# Redesigning a two-helix minibinder against a Priestia DNA-methyltransferase

The target is the site-specific DNA-methyltransferase (adenine-specific) from Priestia.

Target sequence: MNKQLMTNLVNTLTKYKDGTGEHDRAIFETFLYGVFDEKNRNYTVIQHLPLLAEVLAEKKRVDLVDDITFANHNAAHELDVHLRELKY

Starting binder: SKEERELLRRALRKFQRLVKLDERNIRRIEALPPTEKLEKFKKKFEEMRKINKEIVEVFKKQLA

The two are predicted to dock like this:
Amino acid sequence: MNKQLMTNLVNTLTKYKDGTGEHDRAIFETFLYGVFDEKNRNYTVIQHLPLLAEVLAEKKRVDLVDDITFANHNAAHELDVHLRELKY
Amino acid sequence: SKEERELLRRALRKFQRLVKLDERNIRRIEALPPTEKLEKFKKKFEEMRKINKEIVEVFKKQLA
């Protein structure tokens, strides 16, 4: 993944999903989350997150950086759920 | 531009906070008896910590 390809991807996703609110967030979260599961392709999206952050900053869309943080919050929530299940 | 830089600083602080949160969650897991599932969680947080640190450096360069 190079910078021009990332820029084209961001332009396409933004244009396609602009203005749909919840739908835009879910797609960005799916794209940005990447999949840590062994069943899915390793790290394809997450290893590109620093380049995505750079492109978002250049496009003055740093407001979308909050969608990058969703992966952390979801993983933290999943951990909290798991720990709660372990403690009777 | 001034507002743009403020948004970048806020984003930088968010990712710096996420690095600390990742480190906290790794320590929470390390304080427990190891299981396969907890090791998978730990690997996720270690990878996210690495990526978040790289994002911090990206934003620091944009602010320089």
């Amino acid at each position: 993944m190079n910078k021009q390809l990332m820029t084209n991807l961001v332009n396409t996703l933004t244009k396609y999903k602009d203005g749909t609110g919840e739908h835009d967030r879910a797609i960005f979260e799916t794209f940005l989350y990447g999949v840590f599961d062994e069943k899915n392709r390793n790290y394809t999206v997450i290893q590109h997150l620093p380049l995505l952050a750079e492109v978002l900053a250049e496009k003055k869309r740093v407001d979308l950086v909050d969608d990058i943080t969703f992966a952390n919050h979801n993983a933290a929530h999943e951990l909290d759920v798991h720990l709660r299940e372990l403690k009777y | 531009s001034k507002e743009e830089r403020e948004l970048l600083r806020r984003a930088l602080r968010k990712f710096q906070r996420l690095v600390k949160l990742d480190e906290r969650n790794i320590r929470r897991i390390e304080a427990l008896p190891p299981t396969e599932k907890l090791e998978k969680f730990k690997k996720k947080f270690e990878e996210m910590r690495k990526i978040n640190k790289e994002i911090v450096e990206v934003f620091k360069k944009q602010l320089a």

Every structure here is a computed model, and every change in binding is a prediction, not a measurement.

## F45 and N52, midway along helix 2

The first variant carries two swaps in the binder's second helix, F45Y and N52K. It ranks far worse by the score, so the starting design remains the parent sequence. There, F45 lies against the target's A75, A76 and L79, while N52 hydrogen-bonds to the target's N72. The model can't place either new side chain reliably, so the contacts don't explain the drop. Tyrosine does add a polar hydroxyl to a greasy site, which may contribute.

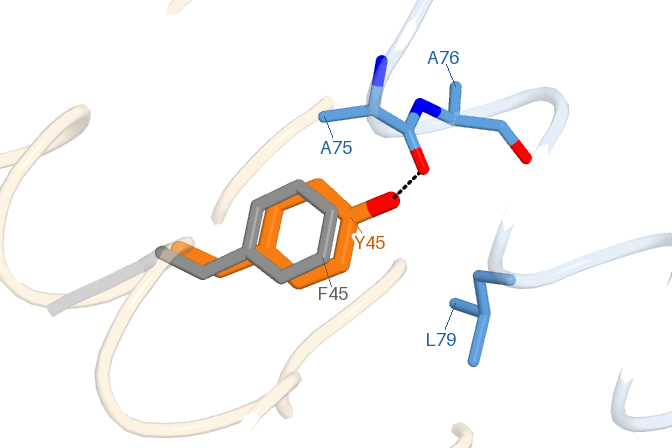
Close-up of F45Y, with the old side chain in gray, the new one in orange and the target's A75, A76 and L79 in blue. These views use one predicted model apiece and draw its polar contacts as dashes; the text goes by what most predictions agree on, which may be fewer bonds.

## Helix 1 along V65, T69 and N72

Next comes F15Q, in the middle of helix 1. The modelled interaction gets weaker, and F15 stays. The phenylalanine nestles against the target's V65, I68 and T69. Glutamine keeps only faint contact with V65 and T69 and loses I68, probably because a polar side chain is a poor substitute for an aromatic ring on this largely greasy patch.

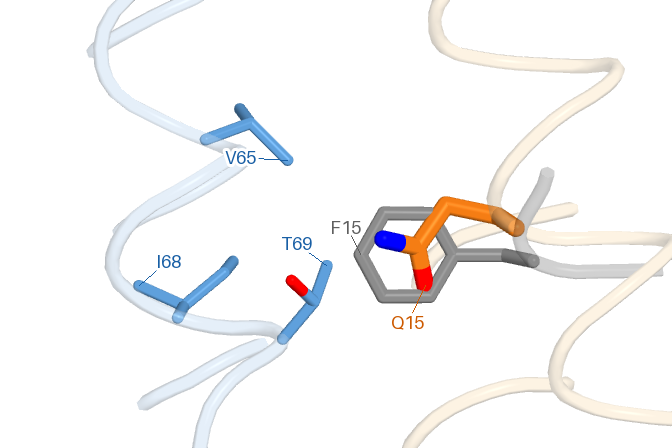
Close-up of F15Q beside the target's V65, I68 and T69.

One turn further along helix 1, the swap is L18F. This variant is superior by the score, and F18 enters the parent sequence. L18 touches the target's T69 and N72; F18 holds both and adds H73. The larger aromatic side chain likely helps by covering more of the target's surface.

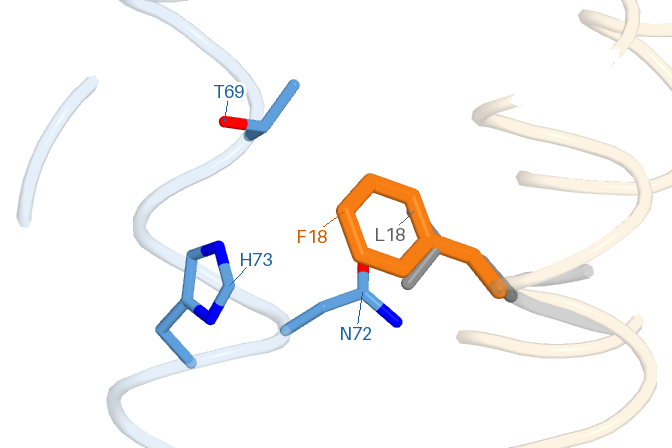
Close-up of L18F beside the target's T69, N72 and H73.

## The far half of helix 2, around P50, A53 and V65

I55L changes only the shape of a greasy side chain late in helix 2. Even so, it ranks far worse, and I55 is retained. Isoleucine contacts the target's L49, P50 and A53, whereas leucine loses A53. A new hydrogen bond from the binder's K14 to the backbone of the target's D66 doesn't make up for it in the prediction. Since the two side chains are the same size, shape is the likely issue.

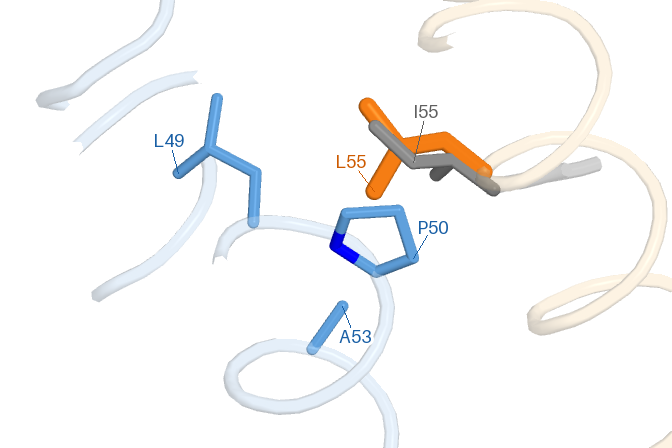
Close-up of I55L beside the target's L49, P50 and A53.

The following variant pairs A11D on helix 1 with V58I on helix 2. It is far inferior by the score, and neither swap is kept. In the parent sequence, A11 sits against the target's V65, and V58 against A53 and E54. Neither replacement settles into a dependable position in the model. Putting a charged aspartate beside a valine is a plausible source of trouble, but the pair can't be separated.

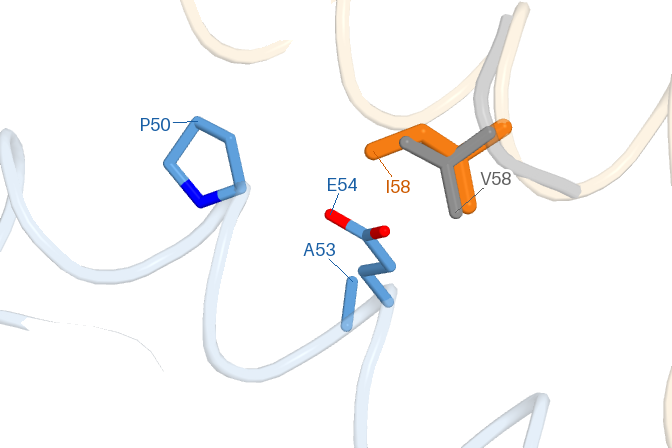
Close-up of V58I beside the target's P50, A53 and E54.

F41L and I51L come together on helix 2. The modelled interaction gets much weaker, and the parent sequence is unchanged. L41 still meets the target's E78 and L79 but loses F41's contact with H82. L51 keeps all of I51's partners: I46, Q47 and P50. The binder's F59 even gains the target's A57. The lost H82 contact may matter, though these data don't show which swap does the harm.

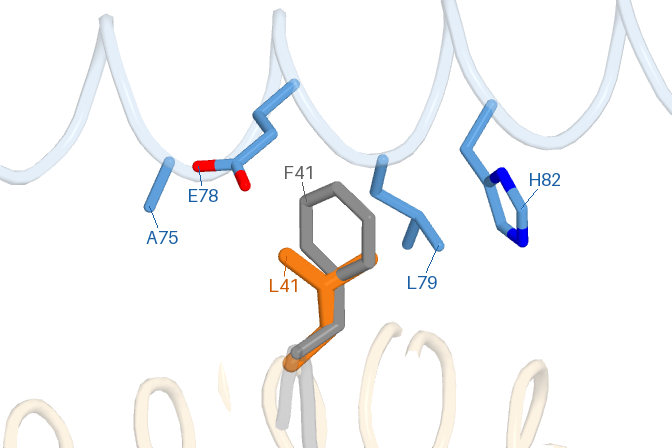
Close-up of F41L beside the target's A75, E78, L79 and H82.

F59Q, near the end of helix 2, is tested alone. It ranks far worse, and F59 stays. The phenylalanine rests on the target's A53 and V65; glutamine retains only a slight touch on V65. The binder's V58 also loses A53, while K14 picks up T69. As at position 15, a polar side chain seems a poor replacement for an aromatic one among greasy neighbors.

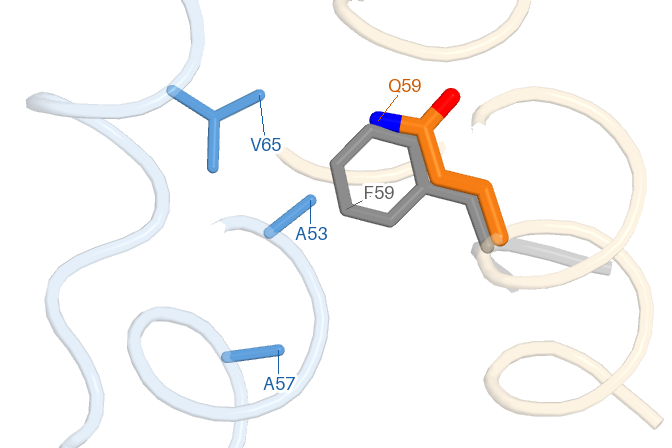
Close-up of F59Q beside the target's A53, A57 and V65.

## N25, position 18 and the center of helix 2

N25M, late in helix 1, is combined with I51L. This variant is far inferior by the score, and both original residues remain. M25 contacts the target's L79, just as N25 does. L51 keeps I46 and P50 but loses Q47, while the binder's F59 gains V62. Such small changes don't account for so large a drop.

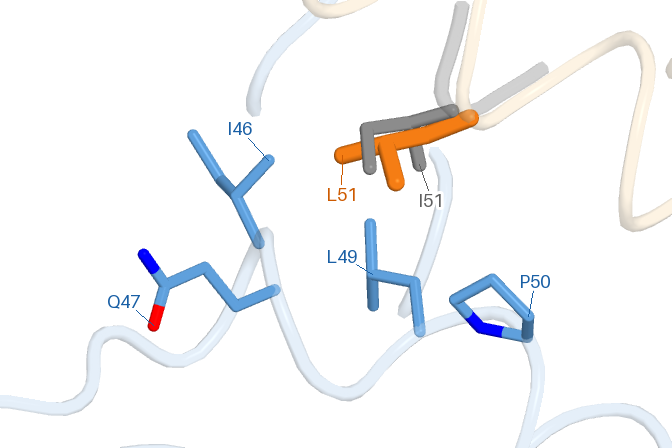
Close-up of I51L beside the target's I46, Q47, L49 and P50.

F18D and K44P then change one residue on each helix. The modelled interaction becomes far weaker, and the parent sequence keeps F18 and K44. D18 barely reaches the target's T69 and N72 and loses H73. K44 has no lasting contact here, and P44 only grazes the target's R41. Elsewhere, K14 gains D66 and L38 loses H82. Proline tends to disrupt helices, and aspartate gives up the aromatic surface, so either swap could be responsible.

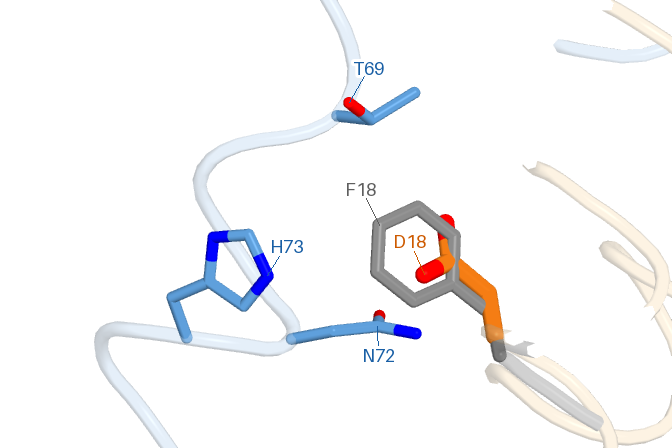
Close-up of F18D beside the target's T69, N72 and H73.

M48L and I51A sit one turn apart on helix 2. Together they rank better, and both are carried forward. L48 holds on to the target's I46 and N72 but exchanges A75 for A71. A51 keeps I46 and P50 without Q47, and the binder's V58 loses A53. Contacts are not gained overall, so an easier fit around the smaller alanine is one possible reason. Neither swap can be credited alone.

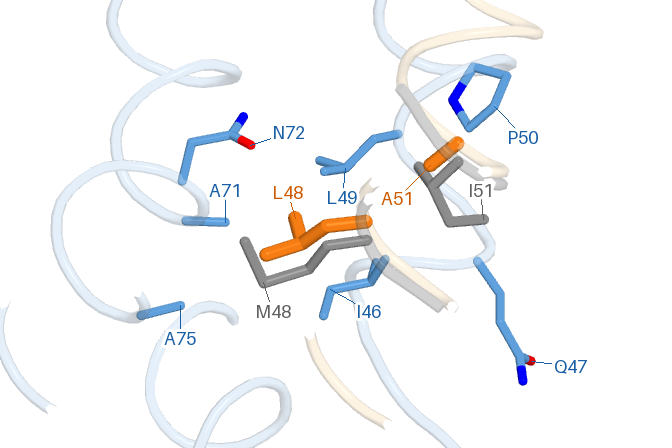
Close-up of M48L and I51A beside the target's I46, Q47, L49, P50, A71, N72 and A75.

## Polar contacts at N25, R28 and N52

N25F is joined by N52S. The pair ranks worse, and neither is adopted. F25 keeps the target's L79 and adds A76, yet S52 loses N52's hydrogen bond to N72 and is left with only a light touch. Serine's shorter side chain may be the cost here, although the two effects are not isolated.

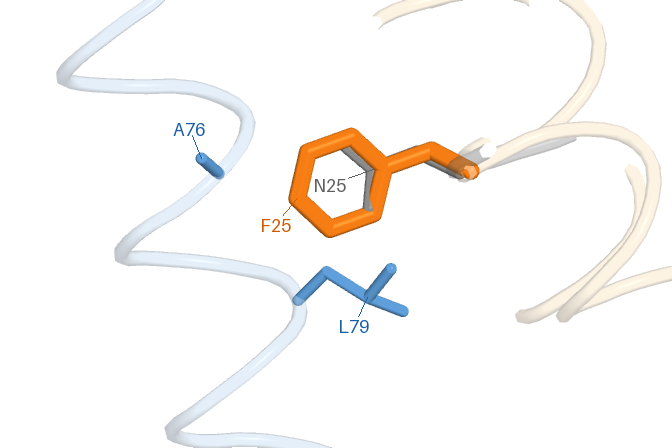
Close-up of N25F beside the target's A76 and L79.

R28Q on helix 1 accompanies I55S on helix 2. The result is inferior by the score, and R28 and I55 remain. Q28 gives up the salt bridge to the target's D80 and leans on L83 instead. S55 has only weak contact with L49, P50 and A53. There are gains, K14 with V65 and D66 and F59 with V62, and losses, F15 with I68 and L48 with A71. Serine is small and polar for a greasy site, which may explain part of the decline.

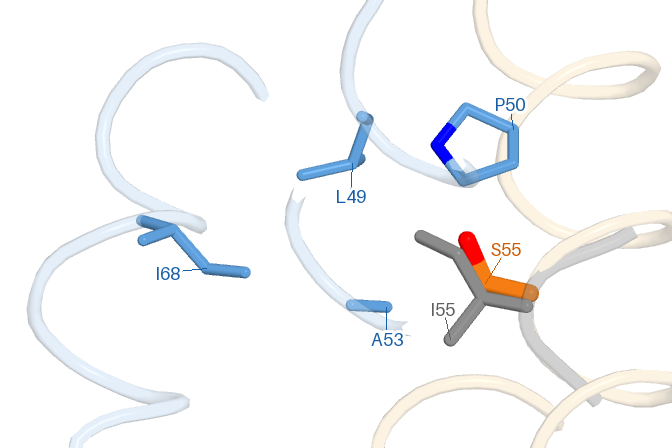
Close-up of I55S beside the target's L49, P50, A53 and I68.

## The first half of helix 1, by D63 and D66

K14I replaces a charged side chain with a greasy one. The variant ranks better, making I14 part of the parent sequence. K14 only brushes the target's D66 and T69 at this stage; I14 touches both just as lightly and adds V65. Nearby, the binder's L7 gains D63 and R10 forms a salt bridge with D66, while E4 loses its salt bridge with the target's K60. A greasy side chain probably suits V65 better than a charged one.

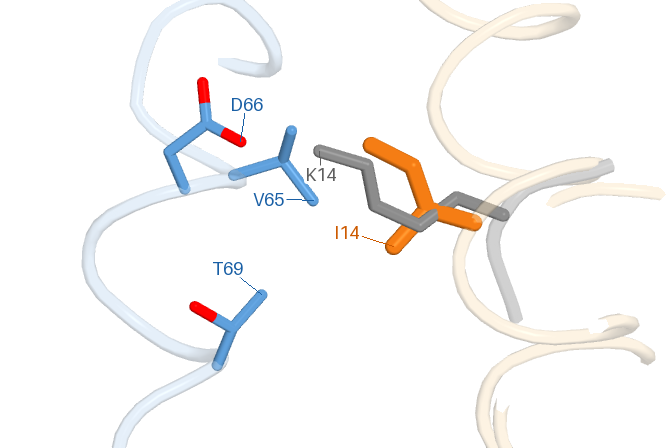
Close-up of K14I beside the target's V65, D66 and T69.

L7Q lies near the start of the same helix. Its score is essentially level with the parent sequence, which keeps L7. Both side chains contact the target's V62 and D63, and the salt bridge between the binder's E4 and the target's K60 returns. With its contacts preserved, this position appears to tolerate either a greasy or a polar side chain.

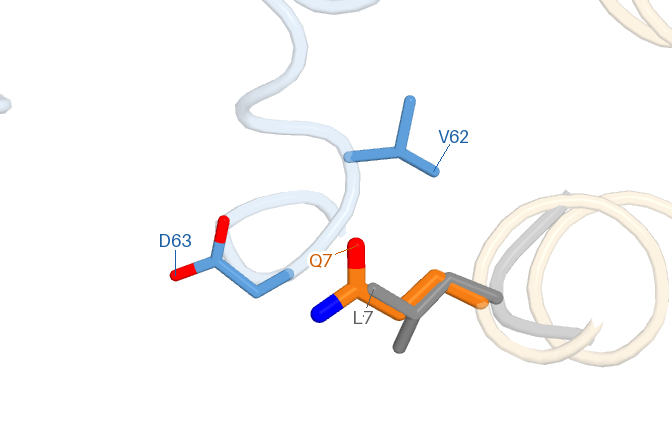
Close-up of L7Q beside the target's V62 and D63.

## Positions 41 and 44, facing H82 and I46

F41I and K44L arrive together on helix 2. The modelled interaction gets stronger, and both join the parent sequence. I41 preserves all three of F41's contacts: E78, L79 and H82. K44 touches A75 and forms a salt bridge with E78; L44 trades that bridge for Y43 and I46 while keeping A75. The binder's K37 gains a salt bridge with E85, and E47 a hydrogen bond with the target's Q47. Against this, F18 loses H73, R28 loses D80 and F45 loses A76. Leucine's match to its greasy neighbors is a likely factor, but the pair is untested separately.

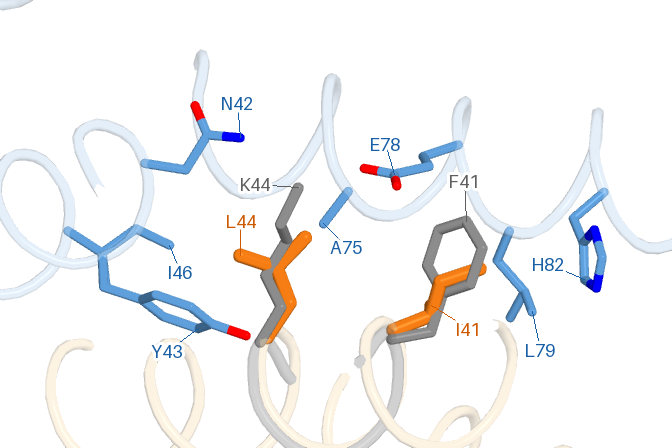
Close-up of K44L and F41I beside the target's N42, Y43, I46, A75, E78, L79 and H82.

## Position 14, next to V65 and D66

I14H returns to helix 1. It ranks far worse, leaving I14 in place. H14 still grazes the target's D66 and T69 but loses V65. The binder's R10 and K37 lose their salt bridges to D66 and E85, while D22 gains a hydrogen bond to N72. Histidine's polarity likely suits the spot beside V65 less well than isoleucine does.

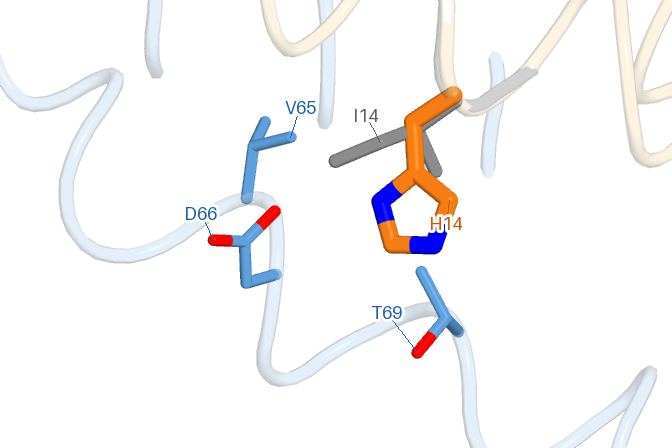
Close-up of I14H beside the target's V65, D66 and T69.

## What this target wants from a binder

The best design overall is the one with F41I and K44L added to the earlier gains, and it is predicted to bind far better than the start.

Final binder: SKEERELLRRALRIFQRFVKLDERNIRRIEALPPTEKLEKIKKLFEELRKANKEIVEVFKKQLA

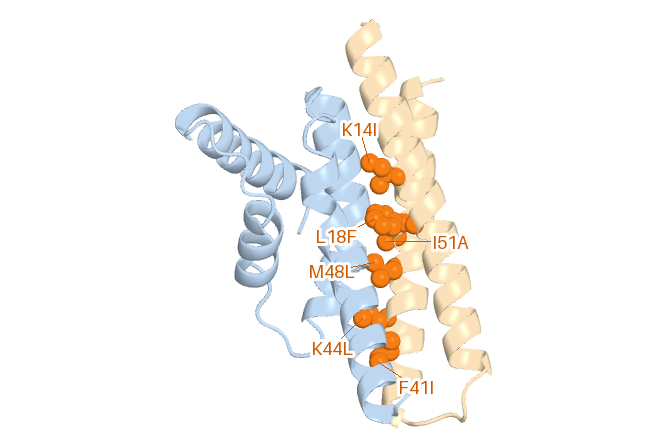
The whole final complex, with the target in pale blue, the binder in pale orange and the side chains that differ from the start as orange spheres.

The predictions favor a greasy binder face. On helix 1, keep aromatic side chains at 15 and 18 and isoleucine at 14, where lysine and histidine both score lower. On helix 2, keep F59 and the branched isoleucine at 55, since leucine alone is costly there. Leucine at 48 with alanine at 51, and isoleucine at 41 with leucine at 44, are favored as pairs only.

Polar groups look useful where they have a partner: N52 with the target's N72, R10 with D66 and K37 with E85. The evidence for N52 is tentative, because its swaps always came with another. R28's salt bridge seems dispensable, as the best design lacks it.

The predictions advise against glutamine at 15 or 59. More cautiously, they also disfavor aspartate at 11 or 18, proline at 44 and leucine at 51, all of which were tried only in combination. Position 7 offers freedom, with leucine and glutamine scoring about equally.